Antibody Fv against a helix-turn-helix protein from Thermodesulfobium

The target is a helix-turn-helix protein from Thermodesulfobium, shown here as a sequence that may be only one domain of it: MTNEFGKFLKEARIQKGINQRRLALLSGIDPGYVNKLESGKMPPPSPKVLKNIASVLGIDELDLYLRAGYITDDLTKKFSEEPEFSMMFYALKVLSKEEQKSILDFVKFKLENWEKADKSKN

The binder is an antibody Fv with a heavy chain (HC) and a light chain (LC), each numbered sequentially from its first residue, and the first reference is: VH: EVQLQQSGPELVQPGASVKISCKTSGYTEDSYDIHWVKQSHGKSLEWIGGIFDGDDDISYKQSFKDKATLTVDKSSSTAYMELNSLTSEDSAVYYCATTNYDYWGQGTLVTVSA VL: DILLTQSPAILSVSPGERVSFSCRASQSVGISLHWFQQRINGSPRLLIEYGSQLQSGIPSRFSGSGSGTDFTLTINSVESEDIADYYCQQTRLDPYTFGSGTKLEIK

Computed backbone of the complex, before any changes:
Amino acid sequence: MTNEFGKFLKEARIQKGINQRRLALLSGIDPGYVNKLESGKMPPPSPKVLKNIASVLGIDELDLYLRAGYITDDLTKKFSEEPEFSMMFYALKVLSKEEQKSILDFVKFKLENWEKADKSKN
Amino acid sequence: EVQLQQSGPELVQPGASVKISCKTSGYTEDSYDIHWVKQSHGKSLEWIGGIFDGDDDISYKQSFKDKATLTVDKSSSTAYMELNSLTSEDSAVYYCATTNYDYWGQGTLVTVSA
Amino acid sequence: DILLTQSPAILSVSPGERVSFSCRASQSVGISLHWFQQRINGSPRLLIEYGSQLQSGIPSRFSGSGSGTDFTLTINSVESEDIADYYCQQTRLDPYTFGSGTKLEIK
């Protein structure tokens, strides 16, 4: 497993000029957890945690989701083979920012419900 | 292989000071954090404080703020804890540990005798 | 300060039995709760980090569960080498704190 997510996170943090403890405090997580994320000893965190990190570092949260591996090769094939997925990306590019946010909020809502259902099955 | 080697046991008189060393070898992560923990005989572990990101960010538990002083010598990869004005209540084993507490020193016994 | 209450203070079990250690936090620590083993005259040894993640080199008979305020360490089948004191620790908020410990004895 390559550590491209962890390296990107570290570079962004250093460019922001804060240490691991400060990033953790501002993101509402543990400094040891930040250290493990950057060194590749933990999988990328949930979308909610990624959003907080992106906000603190002033970086685009979609870019962070992509680097965290939330878009897999299987998902990429589905986008290329399914016209509805291609239309979704086109819509995100041409819709107003307000409409884009509404779609993103709905996606976040669905992911949160999926995460709750997955935890309860375990 | 990460190892934390602490200095040997100390037998000291009340009112004295002691400086415990913790030399780190094999640590390859960019963040160098060292935590210090006290364990009195037969009692639980108590966090004293930590040095975060080298000597740039130092935190103490309030009860140790006037008792302990934490420093680091980056050139020798050695962290230090100095305990001052020792009393019998300071008699304990003192440990150093890394960022995630996954590596611990062997402990340093400090005995304060009359 | 976040108080960690471990119960019971002493567990006395026979070899092969299943045993559970309890740690309760005075406020939520999320997943930032870790478990340590300390054998007599030894340094603490990290067993479980972040509630449930087993450390490399720790036998699979150890497991952890819980989040928020209630956490459990379990040994599926106790062995004589497991005689030790067990501590929980939170690293969510300064000052970091440890529980009072649970001593495991083998009958």

Every structure and every binding outcome on this page is computed; none has been measured.

The first step combines two replacements, HC p.Asp30Trp in CDR-H1 and LC p.Tyr50Leu in CDR-L2. In the reference, HC Asp30 packs against target Lys10 and forms a salt bridge with it. LC Tyr50 hydrogen-bonds to target Asp30 and to the backbone of target Tyr33, and packs against Asp30, Tyr33 and Met42. Against the target, the double variant is predicted to perform far worse than the reference, which stays as it was. The model gives no dependable placement for the new side chains, so their contacts cannot be read. Trp cannot replace the negative charge facing Lys10, and Leu cannot hydrogen-bond through its side chain; either loss may contribute, and the pair does not separate them.

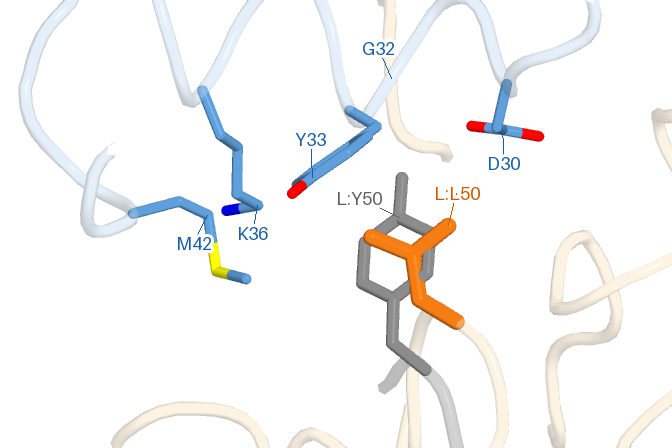
Close-up of LC p.Tyr50Leu, with the old side chain gray, the new one orange and target residues Asp30, Gly32, Tyr33, Lys36 and Met42 blue. Dashes in these pictures mark polar contacts in a single prediction; some don't hold up in repeat predictions, and the text doesn't count them.

The next step is a single replacement in CDR-H2, HC p.Asp57Thr. HC Asp57 packs against target Arg21 and forms a salt bridge with it. The p.Asp57Thr variant is predicted to show weaker binding than the reference, so Asp57 stays. No reliable placement is available for Thr57. The likely reason is charge: Thr is polar but neutral, and cannot form a salt bridge with Arg21.

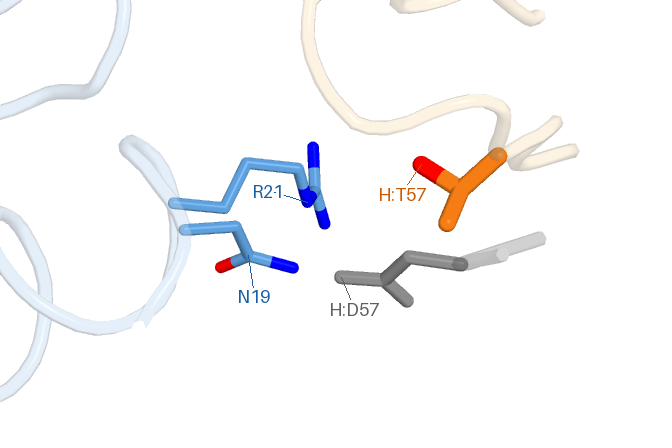
Close-up of HC p.Asp57Thr with target residues Asn19 and Arg21.

The same position is then changed to the smallest residue, HC p.Asp57Gly. The starting contacts are again the packing and salt bridge with target Arg21. The annotation for p.Asp57Gly reads: probably a worse binder. The reference is kept. The new placement is again too uncertain to interpret, but Gly has no side chain with which to engage Arg21, which fits the result.

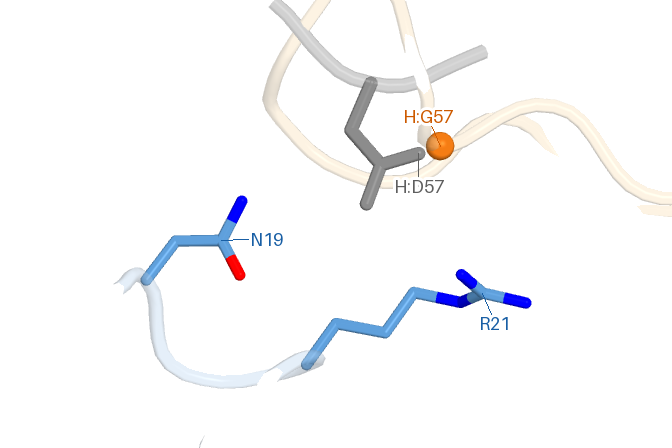
Close-up of HC p.Asp57Gly with target residues Asn19 and Arg21.

Target Arg21 also has a partner on the light chain, LC Asp94 in CDR-L3, which forms a salt bridge with it. This step tests LC p.Asp94Glu. Relative to the reference, p.Asp94Glu is predicted to make the interaction with the target stronger, and it is carried forward. Glu94 keeps the salt bridge with Arg21. Glu has the same charge as Asp on a longer side chain, and that extra length may suit this spot, although the listed contact is the same before and after and does not itself explain the gain.

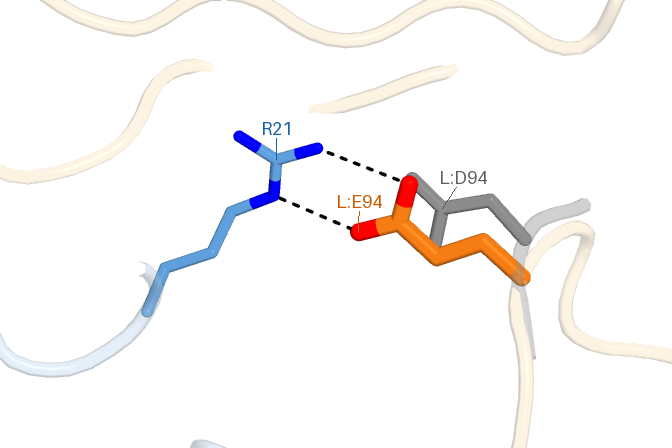
Close-up of LC p.Asp94Glu with target residue Arg21.

Two heavy-chain replacements come next: p.Ser31Asn in CDR-H1 and p.Gly54Asp in CDR-H2. Ser31 hydrogen-bonds to target Gln20, while Gly54 has no steady contact with the target. So, the double variant versus the reference: the variant is predicted to bind tighter, and both replacements are carried forward. Asn31 keeps the hydrogen bond to Gln20 and also packs against it, as its larger polar side chain could allow. Asp54 still has no steady contact. Elsewhere, HC Asn100 gains a hydrogen bond to the backbone of target Gly32. The share of each replacement remains unknown.

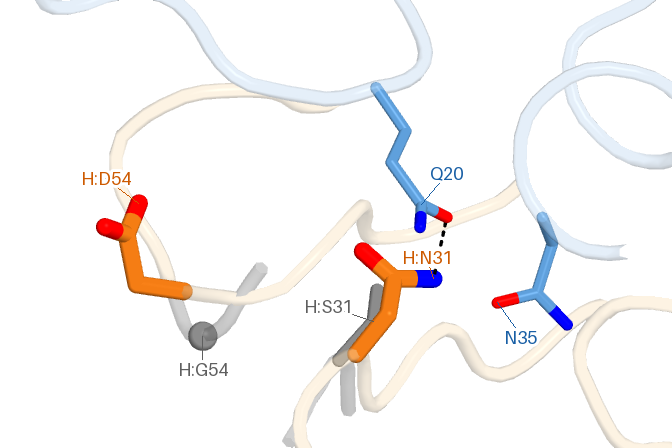
Close-up of HC p.Ser31Asn and p.Gly54Asp with target residues Gln20 and Asn35.

The following step pairs HC p.Glu29Phe in CDR-H1 with HC p.Asp102Glu in CDR-H3. Glu29 hydrogen-bonds to target Asn35 and forms a salt bridge with target Lys41; Asp102 has no steady contact. For this variant, binding to the target probably deteriorates, and the reference is unchanged. Phe29 makes no steady contact, while Glu102 gains a salt bridge with target Lys36. HC Asp30 no longer packs against Lys10, and HC Asn100 loses a hydrogen bond to Asn35. A nonpolar Phe cannot replace the polar contacts of Glu29, which may account for the loss, though the two replacements are not tested apart.

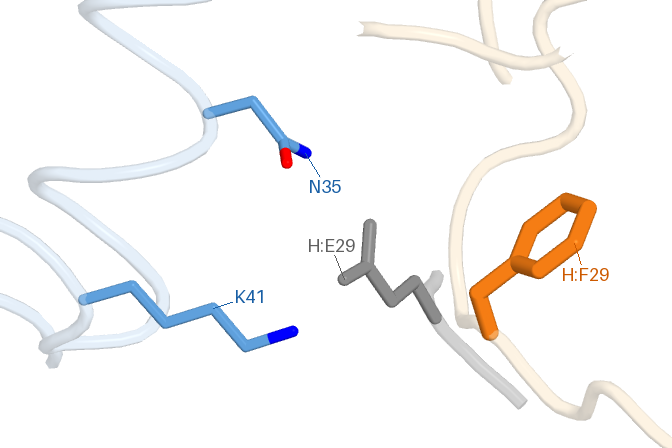
Close-up of HC p.Glu29Phe with target residues Asn35 and Lys41.

Three replacements are now made together: HC p.Tyr101Phe in CDR-H3, LC p.Glu49Tyr in the framework and LC p.Gly51Ala in CDR-L2. Only Glu49 has steady contacts, packing against target Lys36 and forming a salt bridge with it. Against the target, the triple variant is predicted to perform worse than the reference, and none of the three is kept. Tyr49 packs against Lys36 and Met42 and hydrogen-bonds to the backbone of Lys41, but without a negative charge it cannot hold the salt bridge. HC Asp102 picks up a salt bridge with Lys36 instead, while HC Asn100 loses its hydrogen bond to the backbone of Gly32. The lost charge at position 49 is a plausible cause, not an isolated one.

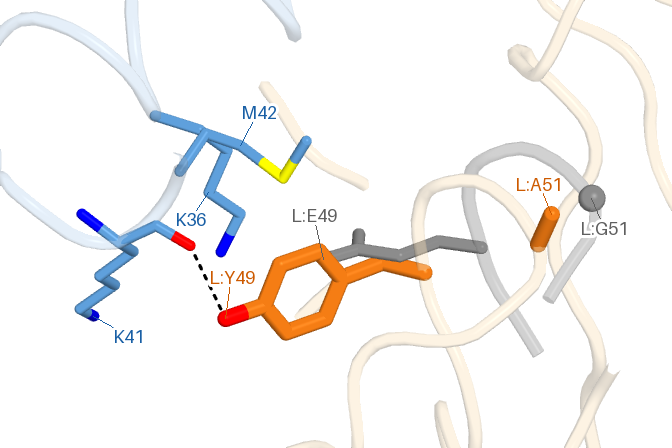
Close-up of LC p.Glu49Tyr and p.Gly51Ala with target residues Lys36, Lys41 and Met42.

HC p.Tyr101Phe returns in the next step, joined by HC p.Asp55Pro in CDR-H2 and LC p.Gln53Met in CDR-L2. Asp55 and Tyr101 have no steady contact; LC Gln53 packs against target Met42. This variant is predicted to show stronger binding than the reference, and all three replacements are carried forward. Met53 still packs against Met42, and a nonpolar side chain is a natural match there. The backbone of HC Phe52 gains a hydrogen bond to target Asn19, while HC Asp57 no longer packs against Arg21. The gain belongs to the set, since nothing here separates its members.

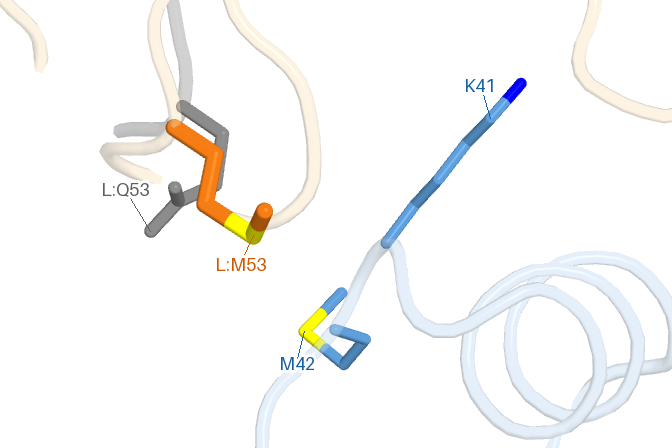
Close-up of LC p.Gln53Met with target residues Lys41 and Met42.

CDR-L2 is revisited with LC p.Tyr50Met. Tyr50 still has its hydrogen bonds to target Asp30 and the backbone of Tyr33, plus its packing against Asp30, Tyr33 and Met42. The annotation for p.Tyr50Met: probably a worse binder. Tyr50 remains in the reference. Met50 packs against Gly32, Tyr33, Lys36 and Met42, so nonpolar contact is plentiful, but both hydrogen bonds are gone, as expected for a side chain without a hydroxyl. That loss is the likely reason.

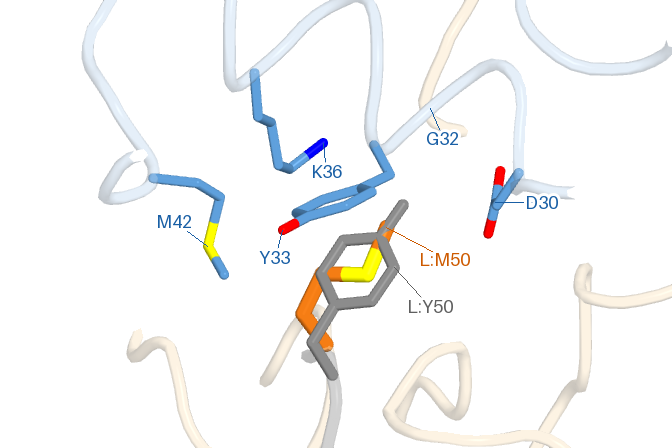
Close-up of LC p.Tyr50Met with target residues Asp30, Gly32, Tyr33, Lys36 and Met42.

The next step joins HC p.Asp57Gln in CDR-H2 to LC p.Arg92Glu in CDR-L3. In the current reference, Asp57 hydrogen-bonds to target Asn19 and keeps its salt bridge with Arg21, while LC Arg92 hydrogen-bonds to the backbone of target Gly28. Relative to the reference, the pair is predicted to make the interaction with the target much weaker, and neither is kept. The new side chains have no trustworthy placement. Gln is neutral and cannot form the salt bridge with Arg21, which may explain part of the drop; the effect of reversing the charge at LC 92 cannot be separated.

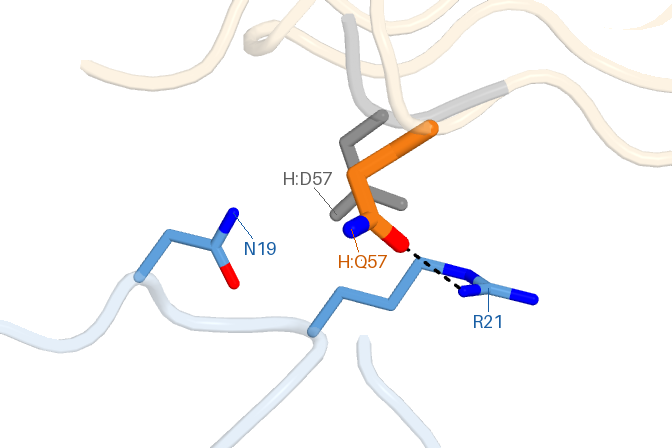
Close-up of HC p.Asp57Gln with target residues Asn19 and Arg21.

HC Asn31, which hydrogen-bonds to and packs against target Gln20, is now replaced alone: HC p.Asn31Asp. So, the p.Asn31Asp variant versus the reference: the variant is predicted to bind more weakly, and Asn31 stays. Asp31 gains a salt bridge with target Arg13 and still packs against Gln20, but its hydrogen bond to Gln20 is lost, as is the one from HC Asn100 to the backbone of Gly32. Those losses may outweigh the added charge pairing.

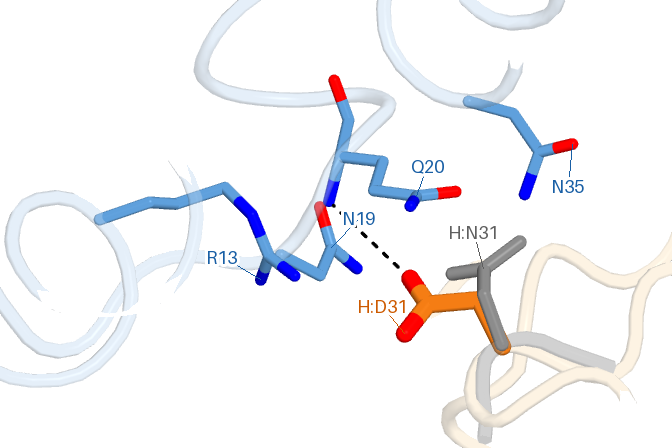
Close-up of HC p.Asn31Asp with target residues Arg13, Asn19, Gln20 and Asn35.

The same position is changed again in HC p.Asn31Gln, together with LC p.Thr91His in CDR-L3. Thr91 hydrogen-bonds to target Asp30. For this double variant, binding to the target probably deteriorates sharply, and the reference stands. Gln31 packs against Gln20 without the hydrogen bond. His91 keeps the hydrogen bond to Asp30 and adds packing, while LC Glu49 no longer packs against Lys36. The missing hydrogen bond at HC 31 may matter, but the contacts do not fully explain so large a drop.

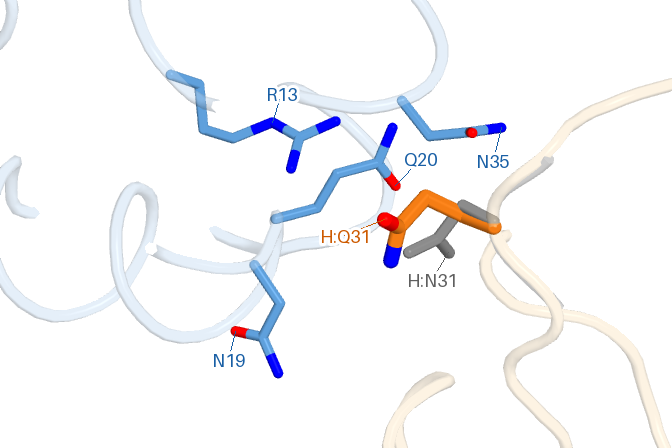
Close-up of HC p.Asn31Gln with target residues Arg13, Asn19, Gln20 and Asn35.

Back in CDR-H1, HC p.Glu29Asp shortens the side chain that hydrogen-bonds to target Asn35 and forms a salt bridge with Lys41. Against the target, the p.Glu29Asp variant is predicted to perform about on par with the reference, so Glu29 is kept. Asp29 retains the hydrogen bond to Asn35 but loses the salt bridge with Lys41, and HC Asn100 loses its hydrogen bond to the backbone of Gly32. The Lys41 salt bridge may therefore add little here.

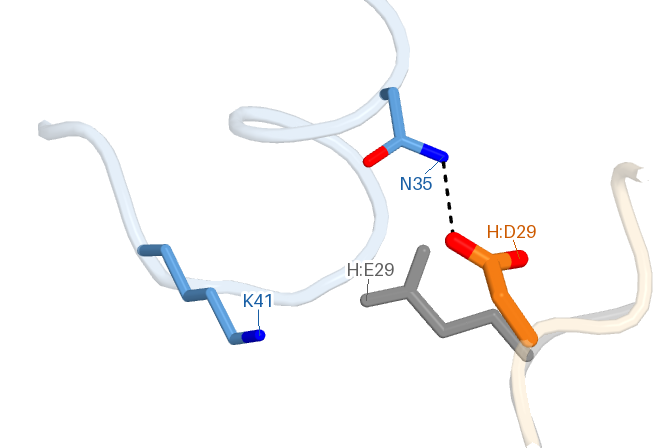
Close-up of HC p.Glu29Asp with target residues Asn35 and Lys41.

Another pair follows: HC p.Asn31Lys and LC p.Tyr50Arg. Asn31 holds target Gln20, and Tyr50 holds Asp30, Tyr33 and Met42 as before. The double variant is predicted to show far weaker binding than the reference, which is retained. The whole modelled pose shifts. Lys31 has only a glancing contact with Asn35, and Arg50 forms a salt bridge with Asp30 and packs against Tyr33, but loses the hydrogen bond to the Tyr33 backbone. HC Glu29 and Asp30 also lose their salt bridges with Lys41 and Lys10. Losing the polar contacts of both original residues may contribute, in proportions the pair cannot reveal.

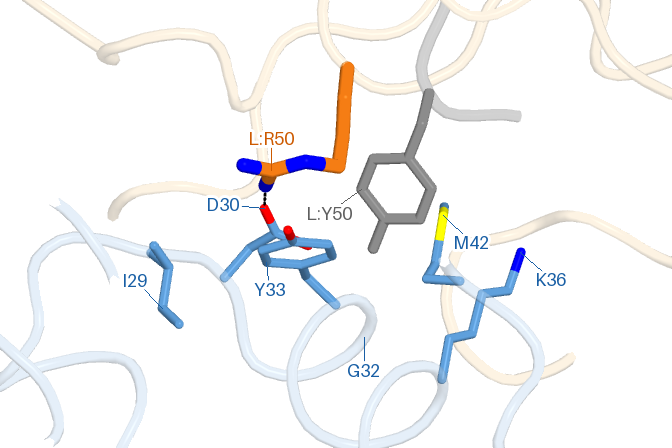
Close-up of LC p.Tyr50Arg with target residues Ile29, Asp30, Gly32, Tyr33, Lys36 and Met42.

The overall best is the reference set by the step with HC p.Asp55Pro, HC p.Tyr101Phe and LC p.Gln53Met, which also carries LC p.Asp94Glu, HC p.Ser31Asn and HC p.Gly54Asp. It is predicted to bind far better than the starting design: VH: EVQLQQSGPELVQPGASVKISCKTSGYTEDNYDIHWVKQSHGKSLEWIGGIFDDPDDISYKQSFKDKATLTVDKSSSTAYMELNSLTSEDSAVYYCATTNFDYWGQGTLVTVSA VL: DILLTQSPAILSVSPGERVSFSCRASQSVGISLHWFQQRINGSPRLLIEYGSMLQSGIPSRFSGSGSGTDFTLTINSVESEDIADYYCQQTRLEPYTFGSGTKLEIK

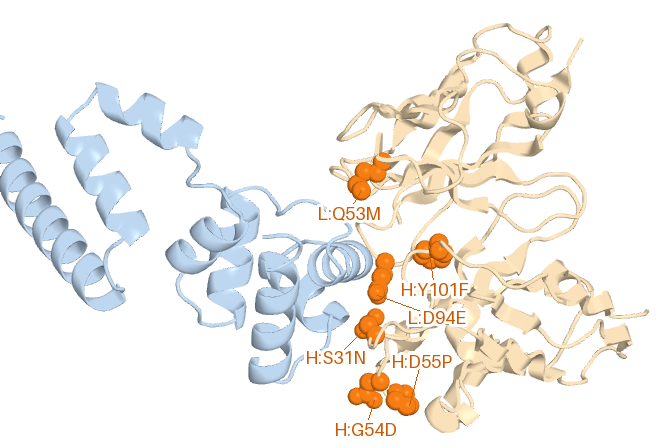
The whole complex, with the target pale blue, the binder pale orange and the side chains that differ from the start shown as orange spheres.

What this target wants, as far as the predictions go, is acidic side chains facing its basic residues. Arg21 is the clearest case: HC 57 favors Asp over Thr and Gly, with Gln also doing badly in a pair, and LC 94 favors Glu over Asp. An acid at HC 30 for Lys10 and at LC 49 for Lys36 also looks worth keeping, though both were tested only in combinations. HC 29 tolerates Glu or Asp, and the hydrogen bond to Asn35 that they share is the feature to preserve; Phe there is doubtful.

HC 31 favors a small polar residue that hydrogen-bonds to Gln20. Asn is the best choice seen, Asp is predicted to be weaker, and Gln and Lys fare badly in pairs. LC 50 favors Tyr, which combines aromatic packing with hydrogen bonds to Asp30 and the Tyr33 backbone; Met is predicted to be weaker alone, and Leu and Arg appear only in pairs predicted to be much weaker. A nonpolar Met at LC 53 is compatible with Met42, but its own contribution is unproven, as are those of the contact-free changes at HC 54, 55 and 101. The predictions advise against giving up a charge or hydrogen bond at these positions merely to gain nonpolar packing.